Biochemist: The target is a Rieske domain-containing protein from Candidatus Woykebacteria.

Its sequence, possibly one domain of the protein, is: MAFIKTIKESELNKGQTKKVLVQDREIALANVNGQIIAFDDTCTHEYCSLSDGELSEFKITCPCHGSQFDIRSGEVLNLPASIPVQTYETKVEDGEVFINV

The starting minibinder is: GGYYYPGETPEEHERRVYRLELRKLRRRLRNYSIDIRNYRRWARASRDRGEAREFYRLVREAEIKYAEVEREKRELIAAAQ

Predicted complex (target, then binder):
């Protein structure tokens, strides 16, 4: 596992979620009031892109069937998904966002 | 991913893409199996008839998807031979 540089912090506005590709993994980055959170972009139910969904505080809603996850823990908050999403440690150094994969 | 790594030949790229696709299909099958098991458990534990019916609907839906992905996996393997 290693911290990999992704995007600048300034490229991810508060309330925004963006998909990044890290070593063949699609990872979503969300900015919740200045806190950068990383989680698998692929919904565990139908493999839809979570970064295309609605972010409300620490809750992400999948755009396909409405599964919801807590992006800090990856836990399922709403059906039909039954499997948590993987989350990743982040850090910000010199305005760059790093993800530990 | 579908992009080339530095120094990767077309043959190496094709094999890597095949392995990544196969891994995705196997993960989908595993996830649907887990979904089915969870939905059945929750349906059996439910005290509300309408809730139980919804869980059984989710089981049927996941079983259909499982069969579709299993066919897709067989086709991918066959095409690589």
């Amino acid at each position: 596992m290693a911290f990999i540089k992704t995007i600048k912090e300034s490229e991810l506005n508060k309330g925004q979620t963006k998909k990044v590709l890290v070593q063949d993994r699609e990872i979503a980055l969300a900015n919740v009031n200045g806190q950068i959170i990383a989680f698998d972009d692929t919904c565990t139910h139908e493999y839809c892109s979570l970064s295309d969904g609605e972010l409300s505080e620490f809750k992400i809603t999948c755009p396909c069937h409405g599964s919801q996850f807590d992006i800090r823990s990856g836990e399922v908050l709403n059906l039909p998904a039954s499997i948590p999403v993987q989350t990743y440690e982040t850090k910000v150094e010199d305005g760059e966002v790093f993800i530990n994969v | 991913g579908g992009y080339y790594y530095p120094g990767e030949t077309p043959e190496e790229h094709e094999r890597r893409v095949y392995r990544l696709e196969l891994r995705k299909l196997r993960r989908r099958l595993r996830n649907y199996s887990i979904d089915i098991r969870n939905y059945r458990r929750w349906a059996r534990a439910s005290r509300d008839r309408g809730e139980a019916r919804e869980f059984y609907r989710l089981v049927r839906e996941a079983e259909i998807k499982y069969a579709e992905v299993e066919r897709e996996k067989r086709e991918l393997i066959a095409a690589a031979q």

Structural biologist: The structures and binding effects we discuss are all computed predictions, not measurements.

Biochemist: What does L58A do to the binder?

Structural biologist: L58A is predicted to impair binding, so the starting design remains the parent, the design we build on. The mutation shortens a hydrophobic side chain in helix 2, but neither version is placed reliably on the target, so I cannot point to a lost contact.

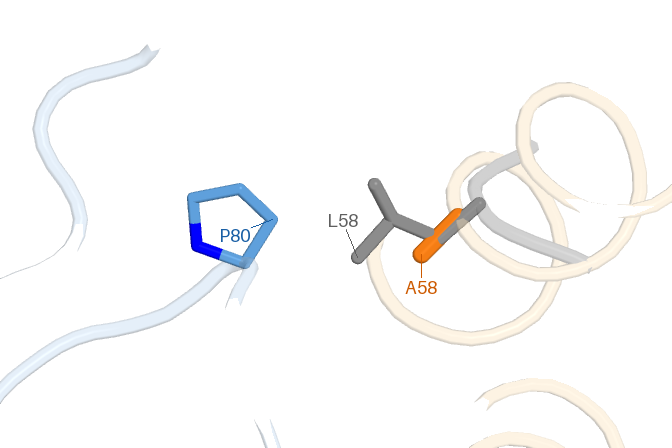
Binder mutation L58A near target Pro80, with the old side chain in gray, the new one in orange and the target in blue. Only one of the repeated predictions is pictured each time, with dashes for its possible hydrogen bonds; only those that persist from model to model count as bonds in the text.

Biochemist: What about N31S and Y32N together?

Structural biologist: Predicted binding is weaker, and both are dropped. These neighbors in helix 1 become smaller, and one loses an aromatic ring. The binding mode is uncertain before and after, and their effects cannot be separated.

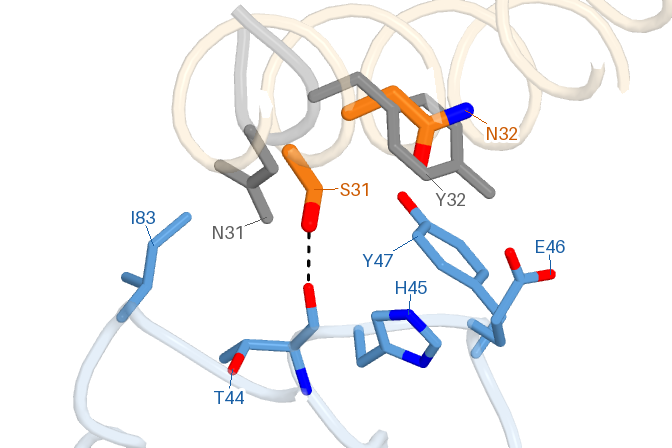
Binder mutations N31S and Y32N, with target Thr44, His45, Glu46, Tyr47 and Ile83.

Biochemist: How does the charge reversal E14R fare?

Structural biologist: It leaves predicted binding about the same, so the parent stays. With either charge at this helix 1 position, the model finds no convincing way to dock the binder.

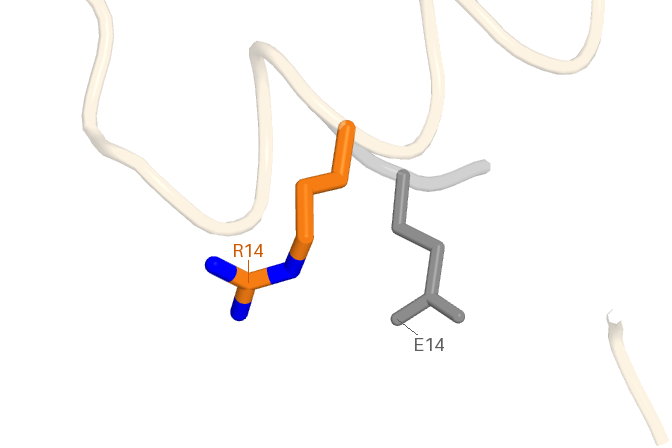
Binder mutation E14R, with no target residue near enough to show.

Biochemist: And R27M with K65H?

Structural biologist: That mutant is less likely to bind, by the model, and is set aside. It replaces a long, positive side chain on each helix. Losing charge might matter, but without a dependable complex for parent or mutant, that is only a guess.

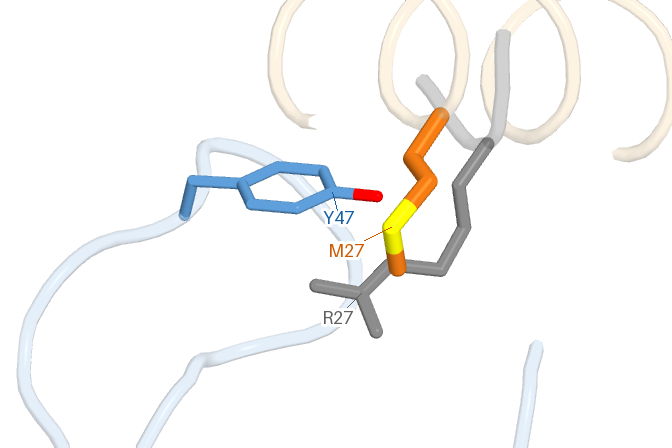
Binder mutation R27M beside target Tyr47.

Biochemist: What happens with E21R?

Structural biologist: E21R is computed to be roughly neutral and is not kept. This is another acid turned into a base on helix 1, and again the binder's position on the target stays unresolved.

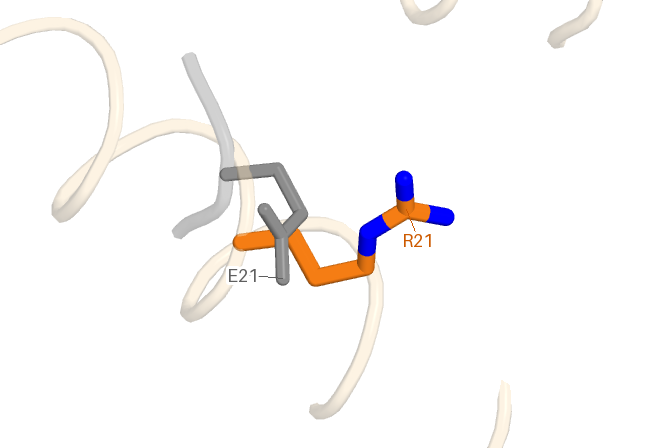
Binder mutation E21R, with no target residue within drawing range.

Biochemist: What does I34W do?

Structural biologist: It is computed to be unfavorable, so the binder keeps Ile34. A bulky indole may be harder to accommodate at this point on helix 1, though neither modeled complex is trustworthy enough to show a clash.

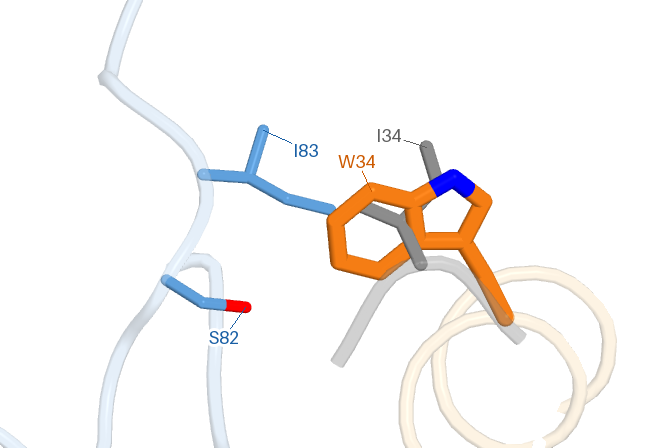
Binder mutation I34W near target Ser82 and Ile83.

Biochemist: And next door, D35N?

Structural biologist: Predicted binding is far stronger, and this mutant becomes the parent. With Asp35, the binder has no well-defined placement. With Asn35, helix 1 settles onto the target, where the new residue hydrogen bonds to the backbones of Thr44 and Ser82, bonds to the Ser82 side chain and rests against Ile83. It thus links two target loops.

Aspartate and asparagine are almost the same size, so the likely explanation is chemical. An amide can donate hydrogen bonds as well as accept them, whereas a charged carboxylate only accepts. A neutral group is also easier to strip of water and tuck against a backbone.

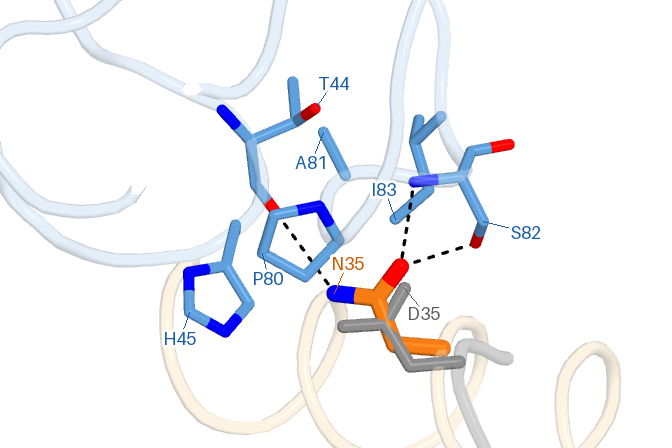
Binder mutation D35N among target Thr44, His45, Pro80, Ala81, Ser82 and Ile83.

Biochemist: On that parent, what do G2L and Y5R do?

Structural biologist: They make little difference to predicted binding, and neither is kept. Both lie in the binder's N-terminal loop, where position 2 has no lasting contact with the target either way. Binder Tyr5 hydrogen bonds to and lies against target Asp24, while Arg5 forms a salt bridge with it, plausibly an even trade. Elsewhere, binder Lys24 loses a hydrogen bond to target Tyr47.

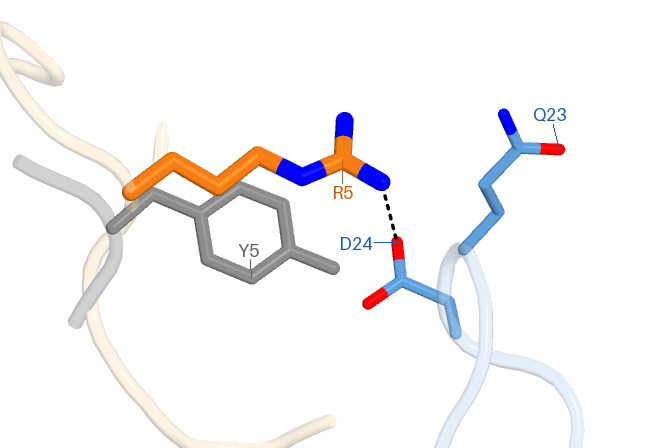
Binder mutation Y5R with target Gln23 and Asp24.

Biochemist: How about R28E?

Structural biologist: R28E is predicted to destabilize the complex severely and is rejected. In the parent, Arg28 on helix 1 lies against target Tyr47; with glutamate, the model can no longer place the binder reliably. Arginine's long chain and flat, positive tip suit an aromatic neighbor, and a shorter, negative side chain is probably a poor substitute.

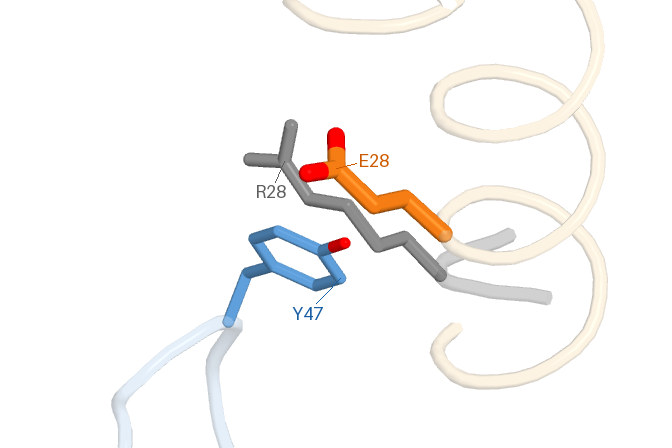
Binder mutation R28E beside target Tyr47.

Biochemist: What if G2L is paired with E63Q?

Structural biologist: Predicted binding is essentially unchanged, and the parent stands. Neither the loop position nor position 63 in helix 2 engages the target consistently, before or after, which fits the lack of effect.

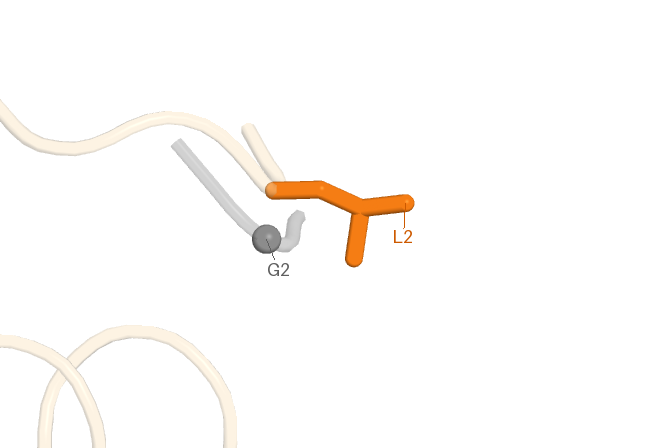
Binder mutation G2L, with no target residue close enough to appear.

Biochemist: And Y32Q with L58E?

Structural biologist: By the model, this mutant is far less likely to bind, so it is discarded. Binder Tyr32 both hydrogen bonds to and presses against target Glu46, whereas Gln32 bonds to the backbone of target His45 instead. Binder Leu58 only grazes target Pro80, and Glu58 brushes both Pro80 and His45.

The changes spread, too. Binder Asn35 loses its bond to the backbone of target Ser82, and binder Tyr5 and Tyr39 lose their packing against target Asp24 and Pro80, respectively. Removing the ring or adding the charge may shift how the binder sits, but I cannot single out either mutation.

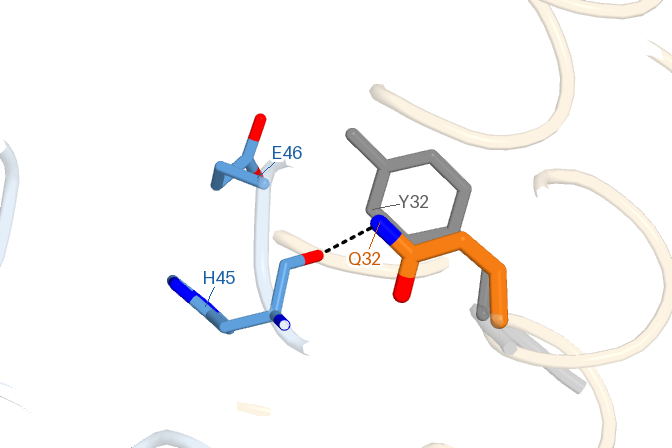
Binder mutation Y32Q with target His45 and Glu46.

Biochemist: What is the effect of Y39F?

Structural biologist: Predicted binding is much weaker, so the binder retains Tyr39. This helix 1 tyrosine sits against target Pro80 and hydrogen bonds to its backbone. With phenylalanine, the whole arrangement becomes uncertain. Since only the hydroxyl is removed, I infer that its hydrogen bond is an important anchor, and that the ring alone is not enough.

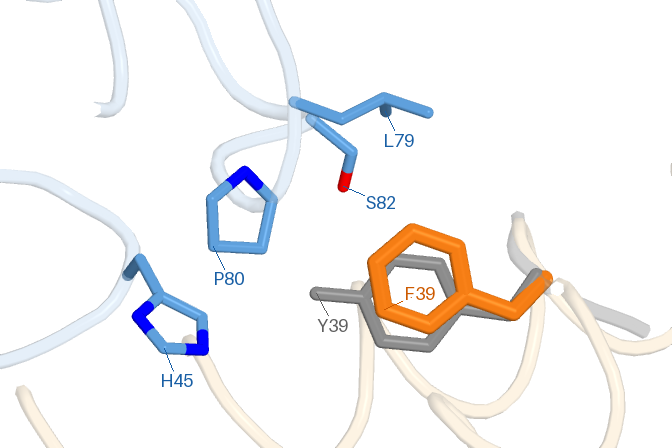
Binder mutation Y39F near target His45, Leu79, Pro80 and Ser82.

Biochemist: Back at position 34, what about I34L?

Structural biologist: I34L is about neutral for predicted binding and is not carried forward. Leucine leans on target Ile83 just as isoleucine does, and binder Asn31 picks up a contact with target Thr44. Either medium-sized aliphatic side chain seems to serve. Tryptophan may be too large, although that result comes from a parent lacking Asn35.

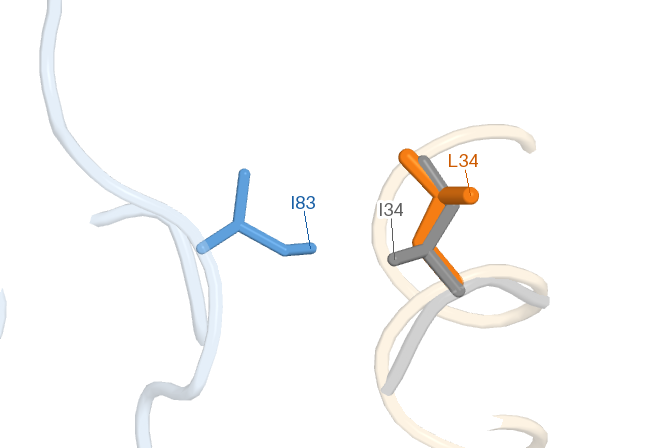
Binder mutation I34L beside target Ile83.

Biochemist: How do W42Y and F55L fare together?

Structural biologist: They are predicted to improve binding, and both join D35N in the new parent. On binder helix 1, Trp42 contacts target Leu79 and Ser82, while Tyr42 keeps only Leu79. On helix 2, Phe55 fits against that same leucine, while Leu55 hardly reaches it. Meanwhile, binder Leu58 now packs properly against target Pro80.

So both mutated positions give up some contact. Perhaps smaller side chains let the helices seat better around this target loop, but the credit belongs to the pair, since neither mutation appears alone.

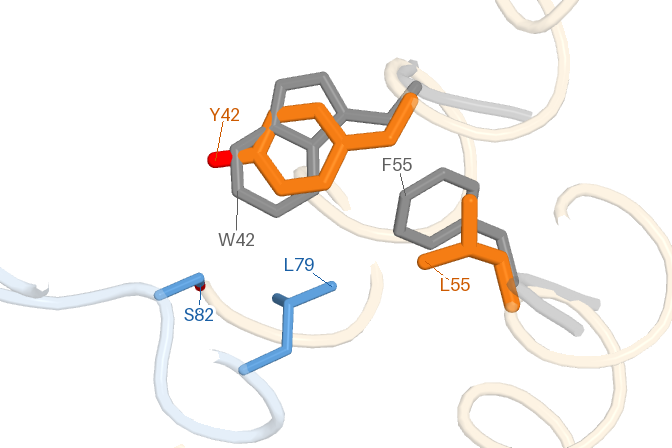
Binder mutations W42Y and F55L with target Leu79 and Ser82.

Biochemist: What do G2L and Y5R do in this background?

Structural biologist: Once more, predicted binding hardly moves, and the pair is left out. Binder Arg5 trades tyrosine's hydrogen bond and packing for a salt bridge to target Asp24, and Leu2 finds no stable partner. The backbone of binder Gly1 gains a hydrogen bond to that aspartate, and binder Tyr42 gains contact with target Ser82. Extra contacts need not mean stronger predicted binding.

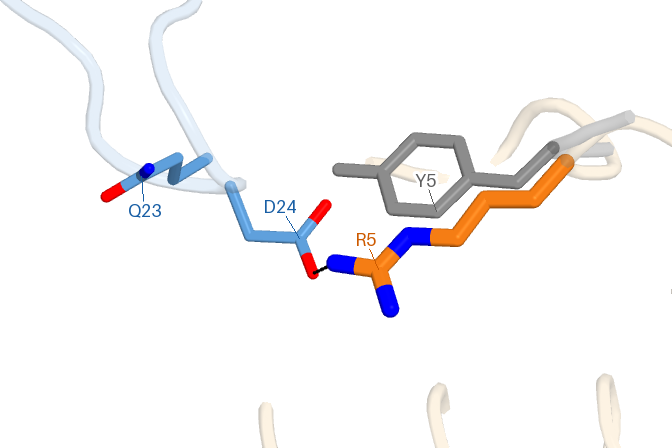
Binder mutation Y5R alongside target Gln23 and Asp24.

Biochemist: What about E54Y?

Structural biologist: The computed stability of the complex is about the same, so the parent is unchanged. Glu54 on binder helix 2 has no persistent target contact, whereas Tyr54 reaches target Leu79. Binder Tyr42 also meets target Ser82, but binder Lys65 loses its salt bridge to target Glu46. The gains and the loss may cancel.

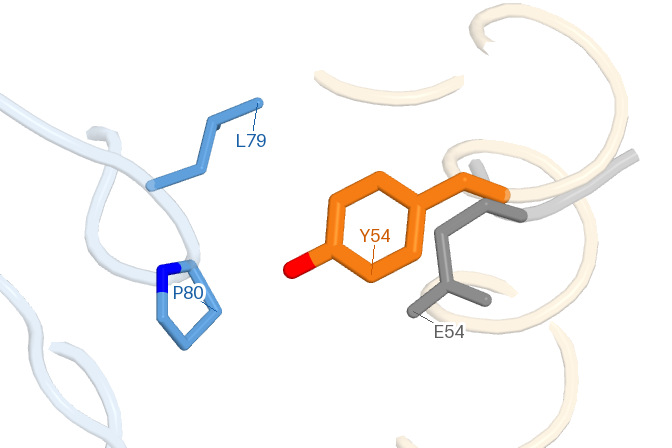
Binder mutation E54Y near target Leu79 and Pro80.

Biochemist: And L20V?

Structural biologist: That mutant is about as likely to bind as the parent, by the model, and is not adopted. Both side chains on helix 1 rest against target Asp24, so the shorter one apparently suffices. Binder Lys24 gains a salt bridge to target Glu26, with no evident net benefit.

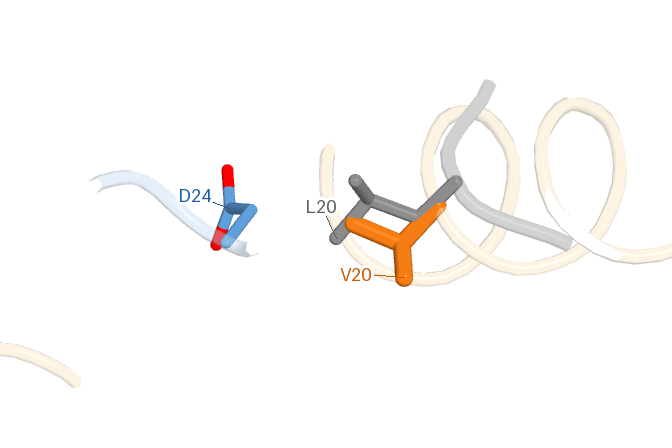
Binder mutation L20V beside target Asp24.

Biochemist: Which design comes out best overall?

Structural biologist: The one carrying D35N, W42Y and F55L. Its predicted binding is far stronger than the starting design's, and its interface is modeled with confidence.

Its sequence is: GGYYYPGETPEEHERRVYRLELRKLRRRLRNYSINIRNYRRYARASRDRGEARELYRLVREAEIKYAEVEREKRELIAAAQ

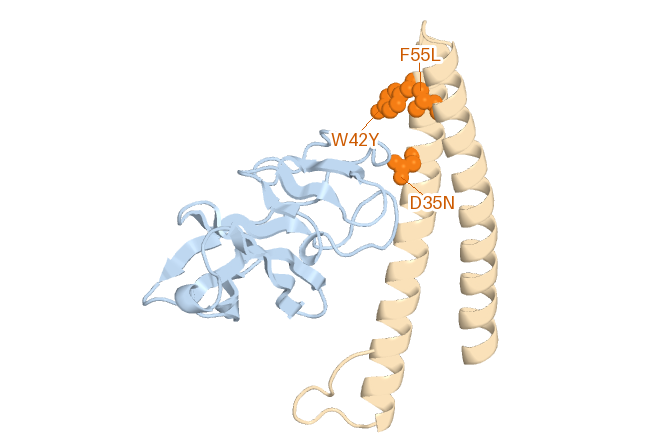
The whole final complex, with the target in pale blue, the binder in pale orange and side chains that differ from the start as orange spheres.

Biochemist: So what does this target want from a binder?

Structural biologist: The predictions favor a helix that offers well-placed hydrogen bonds to the backbone of the target's loops. The clearest preferences are a neutral amide at binder position 35, bridging target Thr44 and Ser82, a tyrosine at 39 for target Pro80, and an arginine at 28 against target Tyr47. Binder Tyr32 on target Glu46 and binder Leu58 on target Pro80 also look worth keeping, though the evidence is less direct.

For hydrophobic packing, moderate size is favored: isoleucine or leucine at binder position 34 against target Ile83, and the binder's Tyr42 and Leu55 together near target Leu79. Around these, binder Asn38 hydrogen bonds to target Ser82, and binder Arg16, Arg27 and Lys65 form salt bridges with target Asp24, Asp40 and Glu46, respectively, although no mutant isolates their contributions.

The predictions argue against an acidic side chain at binder position 28 or 35 and against losing the hydroxyl at 39. They also disfavor tryptophan at 34 and alanine at 58, at least in the starting design, as well as the combination of Y32Q and L58E.